# Fitting a nanobody to a helical patch on a CopG family regulator

How does a binder cover exposed hydrophobic side chains when charged groups lie right beside them? The target, a CopG family transcriptional regulator from Chloroflexota, poses this problem at a mostly helical site where leucines and isoleucines mingle with glutamates, serines and an arginine. Burying the nonpolar surface is generally favorable, but any charge buried along with it needs a partner to replace the water it loses.

Target sequence: MAESGFAAIQRSQIEITIGELLLSSDYYMRESIVERLRHMIAHADPSLDISKLSEAAREELVEVGLLPEQ

Starting nanobody (VHH): QVQLQESGGGLVQAGGSLRLSCTASGRTSSIKVVGWFRQAPGKDREFVAAIIVRIDYSDNAGSVKGRFTISRDNAKNTVYLQMNSLKPEDTAVYYCAASTRSAGTSTEDYDYWGQGTQVTVSS

In silico complex, binder last:
Amino acid sequence: MAESGFAAIQRSQIEITIGELLLSSDYYMRESIVERLRHMIAHADPSLDISKLSEAAREELVEVGLLPEQ
Amino acid sequence: QVQLQESGGGLVQAGGSLRLSCTASGRTSSIKVVGWFRQAPGKDREFVAAIIVRIDYSDNAGSVKGRFTISRDNAKNTVYLQMNSLKPEDTAVYYCAASTRSAGTSTEDYDYWGQGTQVTVSS
């Protein structure tokens, strides 16, 4: 399934949200951002291609438990 | 270990511009965040701006928002701070800092520091 233009926008929003996470050191703010990421992934367009996220973004998603480790 | 070296400081008239550079060496692949802090005489170091090394995302302190821009050149392992519309209140020693983990606006979030570069803005 090719990634739709809508899904590409969602993927870009996930990338930005991970950026916000990386610039947050406060526990409660980080927890809130992680929950937002969980929601975005759970409700993403089925065609969203996780492999097109930056390597850094995928690493962060693994670290917070939103993607499985390899 | 990571070593950081700032350059580009100097004396400039109010309203002028300067670009600071922060070049990283050593184990630079482990760096996640690079930040700029500044310290005026008699004051604590304060946050200026930060950028994520591998994701296109940055943030600025409110006092410099719209005047300062942080950017990165991955090929040169260099982060820049473009400072426009400079004011005498911007006079300080500017420090580059790096973290191998998430880092916000607190100095204790950052593990590696440069020696600083002086910026002096005359009226």
């Amino acid at each position: 399934m090719a990634e739709s233009g809508f899904a590409a926008i969602q993927r870009s929003q996930i990338e930005i949200t991970i950026g916000e996470l990386l610039l947050s050191s406060d526990y409660y703010m980080r927890e809130s951002i992680v929950e937002r990421l969980r929601h975005m992934i759970a409700h993403a367009d089925p065609s969203l291609d996780i492999s097109k996220l930056s390597e850094a973004a995928r690493e962060e998603l693994v670290e917070v438990g939103l993607l499985p480790e390899q | 270990q990571v070593q950081l070296q700032e350059s580009g400081g100097g004396l400039v008239q109010a309203g002028g511009s300067l670009r600071l550079s922060c070049t990283a060496s050593g184990r630079t692949s482990s760096i996640k965040v690079v930040g700029w802090f500044r310290q005026a005489p008699g004051k604590d170091r304060e946050f200026v701006a930060a950028i994520i090394v591998r994701i296109d995302y940055s943030d600025n302190a409110g006092s410099v928002k719209g005047r300062f821009t942080i950017s990165r050149d991955n090929a040169k392992n260099t982060v820049y701070l473009q400072m426009n519309s400079l004011k005498p209140e911007d006079t300080a020693v500017y420090y580059c800092a790096a973290s191998t983990r998430s880092a916000g606006t607190s100095t204790e979030d950052y593990d590696y520091w440069g020696q600083g570069t002086q910026v002096t803005v005359s009226s």

Residues are numbered sequentially along each chain, without an antibody numbering scheme. All structures and changes in binding described here are computed, not measured. Each variant carries one mutation and is compared with the current lead, initially the starting nanobody.

## Variant 1: position 55

We begin in CDR2 with I to K at position 55, where the isoleucine rests against the target's I18, A56 and A57. The mutation is predicted to weaken binding greatly, and no reliable complex emerges. Lysine probably brings a charge into a nonpolar spot that cannot compensate for it.

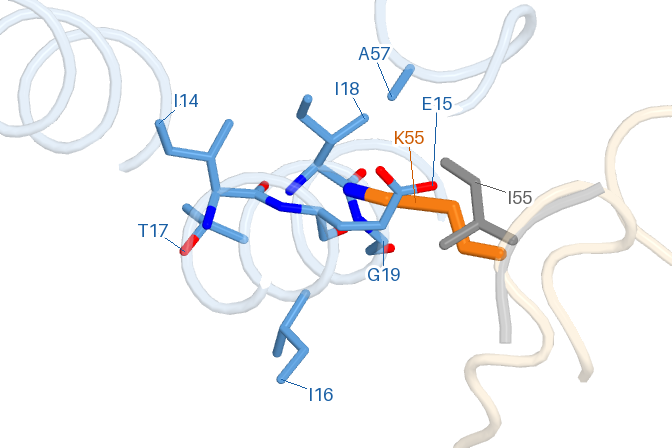
I to K at position 55, overlaid on the lead's pose, with the old side chain gray, the new one orange and target residues, including I18 and A57, blue. In every panel, a dashed line is a polar contact in that particular model; the text follows the consensus of the predictions, so the two can differ.

## Variant 2: position 102

In CDR3, S102 touches the target's L22 and hydrogen-bonds to its R30. With S to G at position 102, the design scores far below the lead, and its placement on the target is uncertain. Glycine offers no side chain to either neighbor and may also leave the loop too flexible.

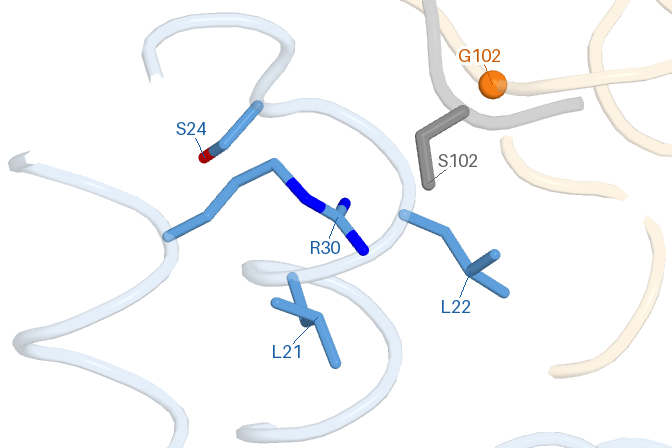
S to G at position 102, overlaid on the lead's pose near target L22 and R30.

## Variant 3: position 103

Next door, A103 makes a backbone-to-backbone hydrogen bond with the target's L22. A to L at position 103 is predicted to weaken binding sharply, leaving no dependable pose. Such a bond holds the two main chains close, so there may be no room for leucine's bulk.

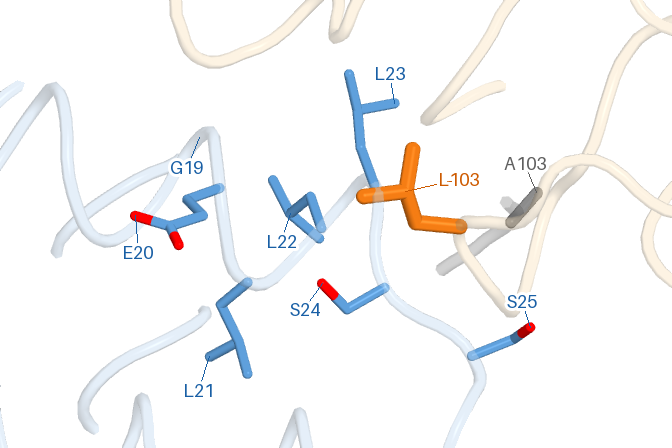
A to L at position 103, overlaid on the lead's pose near target L22, L23 and S24.

## Variant 4: position 55

I to V at position 55 shortens the side chain that meets the target's I18, A56 and A57 while keeping it hydrophobic. This variant scores far below the lead, with no trustworthy binding geometry. Taken with the lysine result, it suggests that the spot needs isoleucine's reach as well as its nonpolar character.

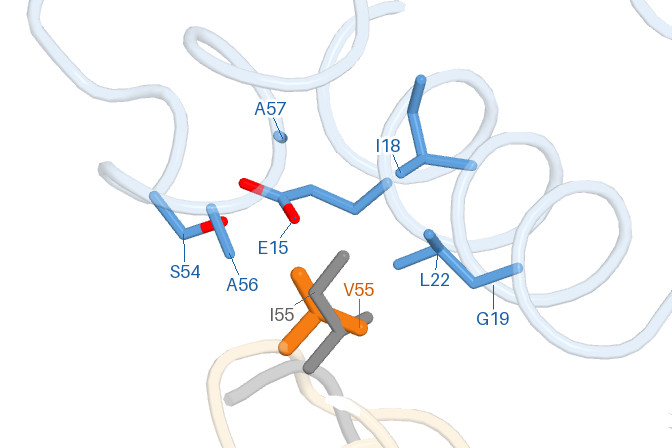
I to V at position 55, near target I18, A56 and A57.

## Variant 5: position 102

S to R at position 102 replaces the small serine beside the target's L22 and R30 with a long, positive side chain. Predicted binding falls steeply, and the model cannot settle on a pose. Crowding and repulsion from R30 are both plausible causes.

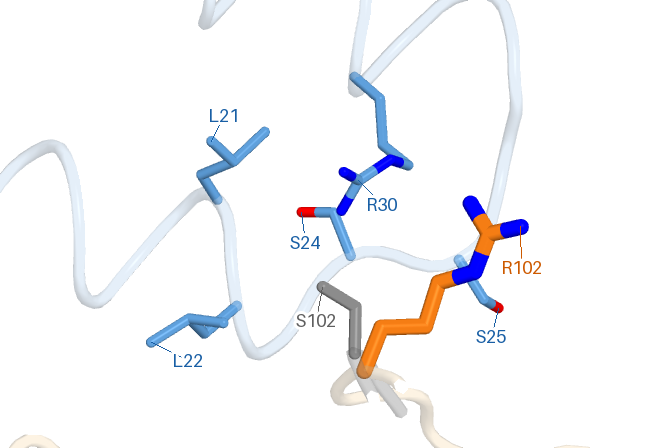
S to R at position 102, overlaid on the lead's pose near target L22 and R30.

## Variant 6: position 33

In CDR1, V33 lies against the target's L23. The mutation V to Y at position 33 scores far below the lead and yields no convincing complex. An aromatic ring can be a good partner for leucine, but here it probably exceeds the available space.

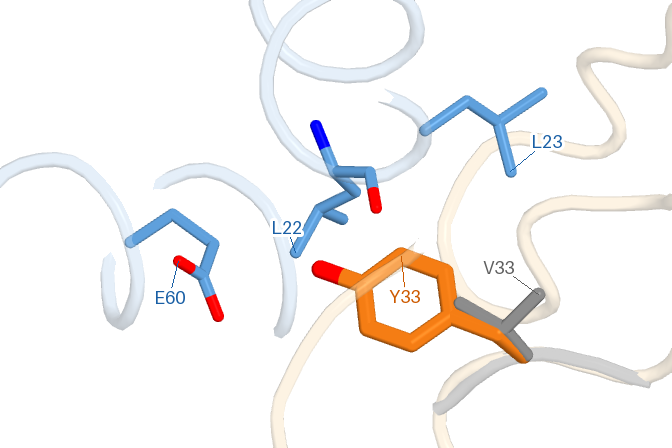
V to Y at position 33, overlaid on the lead's pose near target L22, L23 and E60.

## Variant 7: position 102

S to D at position 102 puts a negative charge where serine touches the target's L22 and hydrogen-bonds to R30. It is predicted to weaken binding greatly, with the docking left unresolved. Pairing with R30 is conceivable, but may not repay the cost of stripping water from a carboxylate next to L22.

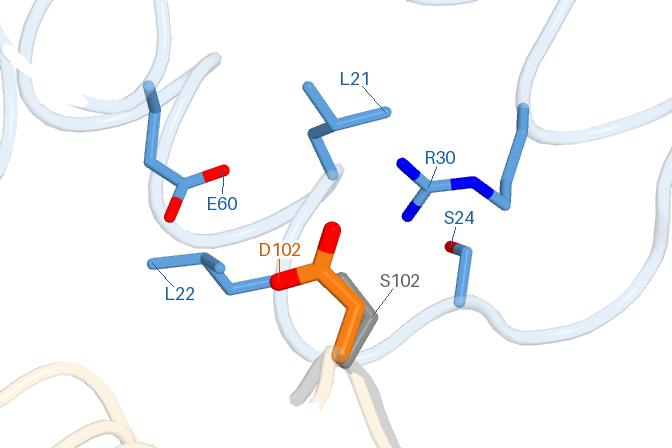
S to D at position 102, overlaid on the lead's pose near target L22 and R30.

## Variant 8: position 102

S to P at position 102 exchanges that same serine, with its L22 contact and R30 hydrogen bond, for a ring. The variant scores above the starting design and becomes the current lead.

Proline sits against both L22 and R30. The hydrogen bond is gone, as is a salt bridge from the binder's K32 to the target's E63. A compact nonpolar surface probably suits this spot, and the restricted backbone may steady the neighboring A103. That would also fit the results for flexible glycine and the two charged residues.

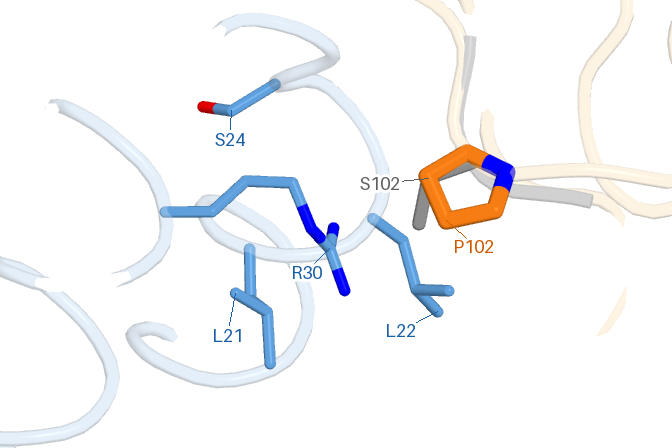
S to P at position 102, near target L21, L22 and R30.

## Variant 9: position 54

In the current lead, R54 of CDR2 touches the target's A56 and forms salt bridges with E55 and E59. R to G at position 54 is predicted to strengthen binding, and it is carried forward alongside P102.

Glycine only grazes the target's S54 and A56, so the contacts do not explain the gain. Exposed salt bridges often contribute little, and glycine may let the loop adopt a more comfortable backbone conformation.

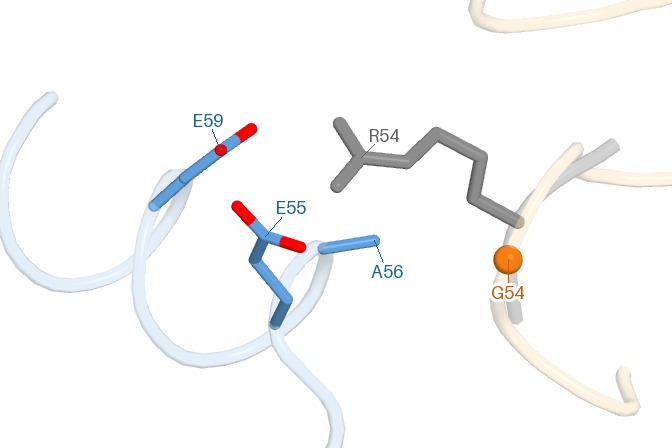
R to G at position 54, near target E55, A56 and E59.

## Variant 10: position 50

The binder's A50, in CDR2, makes only glancing contact with the target's L23. A to I at position 50 scores far below the lead, without a credible pose. A light contact need not mean an empty cavity, and isoleucine may crowd L23 or the binder's own neighboring residues.

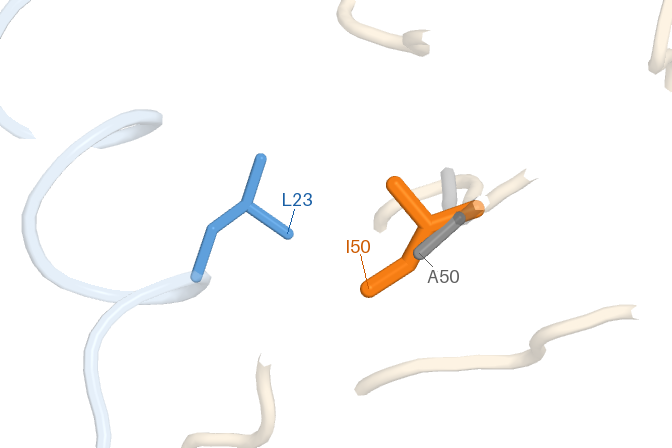
A to I at position 50, near target L23.

## Variant 11: position 33

V to W at position 33 places the largest aromatic side chain where valine meets the target's L23. The model predicts much weaker binding and cannot place the nanobody reliably. As with tyrosine, excess bulk is the likely problem.

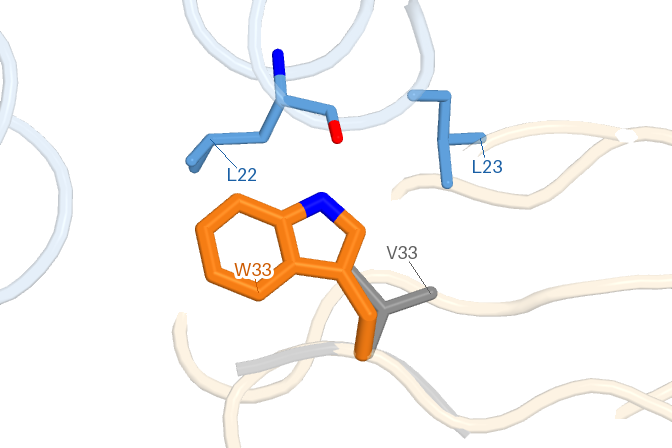
V to W at position 33, overlaid on the lead's pose near target L22 and L23.

## Variant 12: position 104

G104 in CDR3 brushes the target's L23 and S25. With G to N at position 104, the design scores far below the lead and has no well-defined pose. The loop may pass too close to the target to admit a side chain, or it may depend on glycine's backbone freedom.

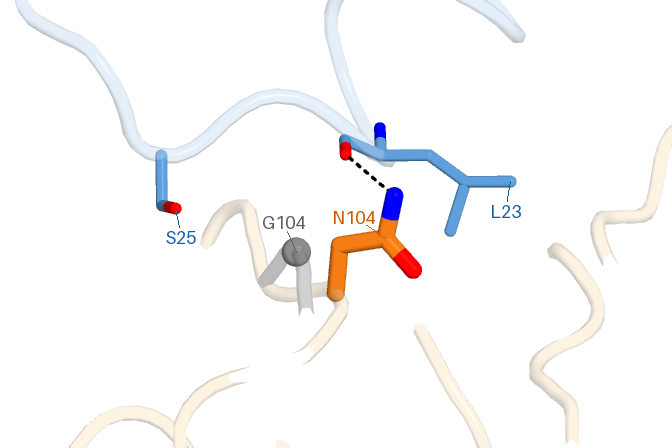
G to N at position 104, near target L23 and S25.

## Variant 13: position 104

G to F at position 104 adds a hydrophobic ring to the same light contact with the target's L23 and S25. This is predicted to weaken binding severely, and the complex is again uncertain. Since polar and nonpolar replacements fare alike, space or backbone shape seems to matter more than polarity.

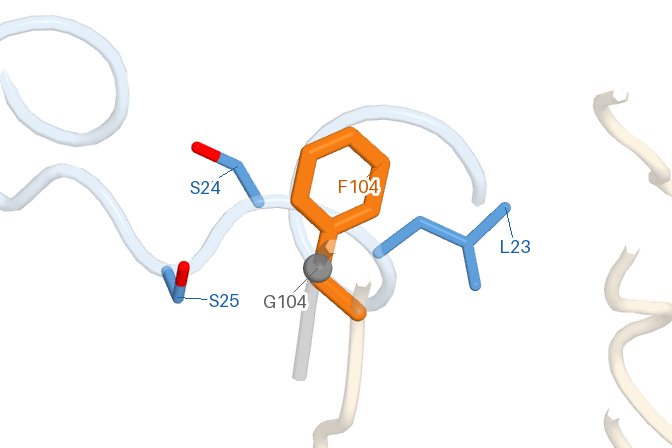
G to F at position 104, near target L23, S24 and S25.

## Variant 14: position 33

V to A at position 33 trims the side chain lying against the target's L23. The variant scores far below the lead, and no reliable arrangement is found. Alanine probably leaves a gap where the aromatics overfill the space, which points to a narrow size preference around valine.

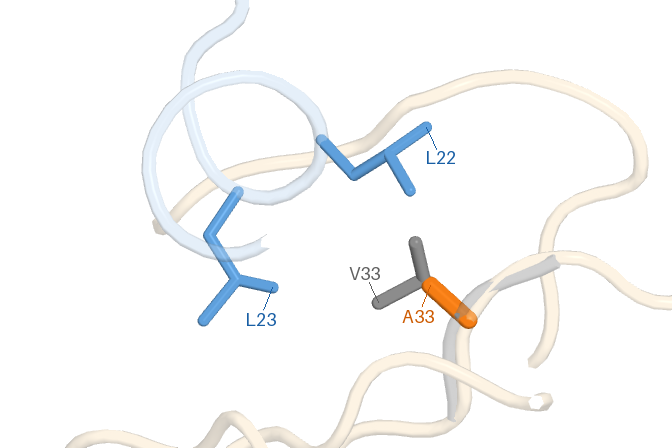
V to A at position 33, overlaid on the lead's pose near target L22 and L23.

## Variant 15: position 54

The lead's G54 skims the target's S54 and A56. G to L at position 54 is predicted to weaken binding greatly, with no dependable docking. Leucine might seem a natural partner for A56, but its branched bulk may obstruct the approach or disturb a turn that suits glycine.

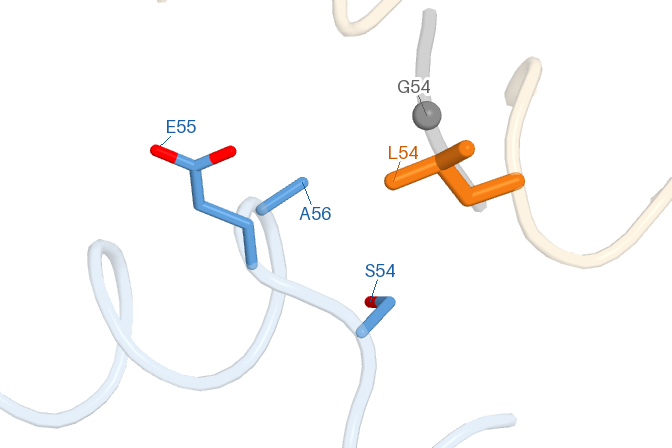
G to L at position 54, near target S54, E55 and A56.

## Variant 16: position 52

In the current lead, I52 of CDR2 contacts the target's L22 and L23. I to T at position 52 scores above that design, so T52 joins G54 and P102 in the lead.

Threonine keeps both leucine contacts and also reaches the target's G19, as isoleucine does in the starting complex. Its smaller, still branched side chain may let the loop sit more snugly on the helix. No hydrogen bond to the target appears, so fit is a likelier explanation than the added hydroxyl.

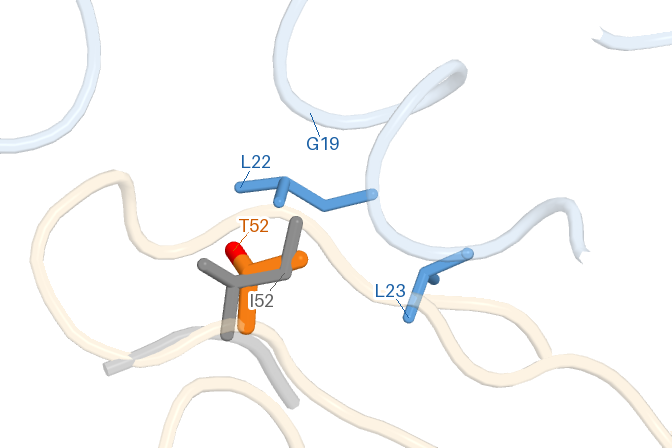
I to T at position 52, near target G19, L22 and L23.

## Variant 17: position 57

Y57 in CDR2 spreads across the target's I16, G19, E20 and L23. For Y to S at position 57, predicted binding drops sharply and the pose becomes unreliable. Serine keeps a hydroxyl but presumably cannot replace the ring, which covers the flat stretch of helix around G19.

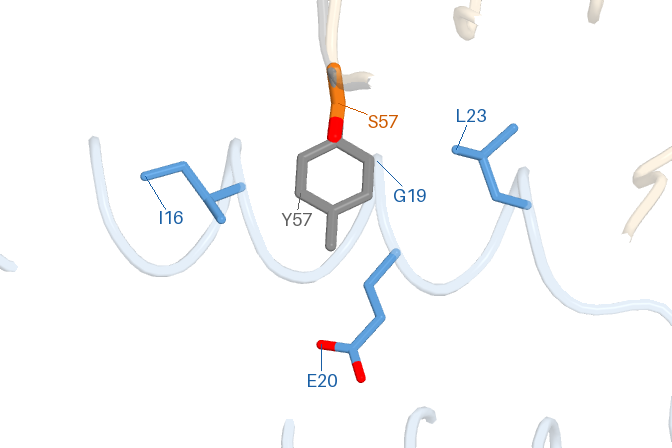
Y to S at position 57, overlaid on the lead's pose near target I16, G19, E20 and L23.

## Variant 18: position 102

P to M at position 102 swaps the ring that rests on the target's L22 and R30 for a flexible nonpolar chain. It scores below the lead, so proline stays.

Methionine retains both contacts and adds the target's L21. Elsewhere, the binder's K32 gains packing against L22 and E60, and V33 against L22, while I55 loses touch with G19. The added contacts may not offset the loss of proline's rigidity and the apparent shift at CDR2.

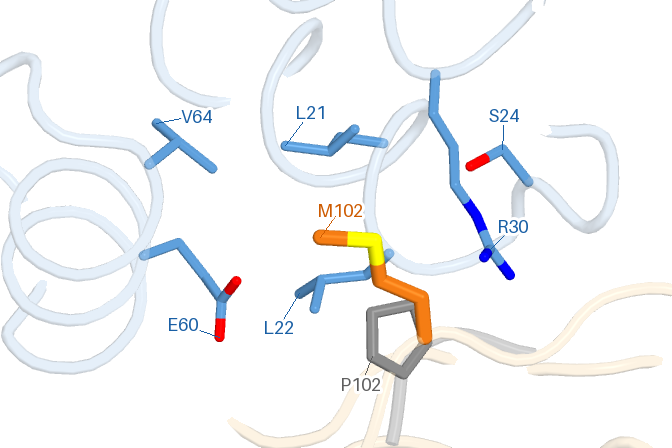
P to M at position 102, near target L21, L22 and R30.

## Variant 19: position 54

G to T at position 54 adds a small branched side chain where glycine lightly touches the target's E15, S54 and A56. The mutation is predicted to weaken binding and is not kept. Threonine makes firmer contact with A56, yet, like arginine and leucine, ranks behind glycine. The loop probably gains more from backbone freedom or clearance than from that contact.

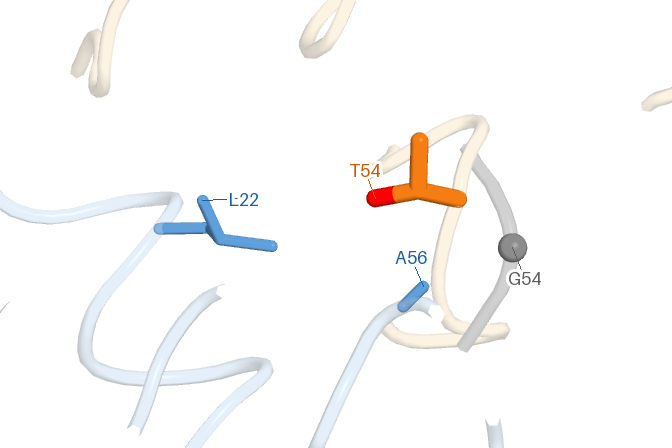
G to T at position 54, near target L22 and A56.

## What this target wants from a binder

The best design combines I to T at position 52, R to G at position 54 and S to P at position 102. It scores far above the starting nanobody, and its interface is predicted with confidence.

Final sequence: QVQLQESGGGLVQAGGSLRLSCTASGRTSSIKVVGWFRQAPGKDREFVAAITVGIDYSDNAGSVKGRFTISRDNAKNTVYLQMNSLKPEDTAVYYCAASTRPAGTSTEDYDYWGQGTQVTVSS

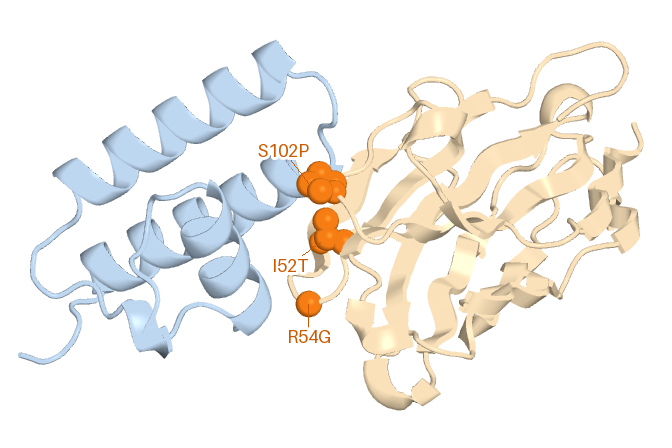
The whole final complex, with the target pale blue, the binder pale orange and side chains that differ from the start as orange spheres.

The predictions favor closely sized, uncharged side chains over the target's helix from I16 to L23. The binder's V33 meets L23, the compact T52 sits on G19, L22 and L23, and the broad ring of Y57 covers I16, G19, E20 and L23. I55 needs its full nonpolar reach to span E15, I18 and G19 on one helix and A56 and A57 on another. Against L22 and R30, position 102 does best with rigid proline.

Small residues matter alongside these contacts. The model prefers glycine at binder positions 54 and 104 and alanine at 50 and 103, the latter bonding to the target's L22 through its backbone. The binder's K32 also forms a salt bridge with E60, and D109 a hydrogen bond with S25, though neither residue is mutated here to test its contribution.

The predictions argue against putting charge at positions 55 or 102, enlarging 33, 50, 54, 103 or 104, and trimming 33, 55 or 57. Extra contacts or salt bridges do not guarantee better predicted binding at this site, where fit and loop shape appear to count for more.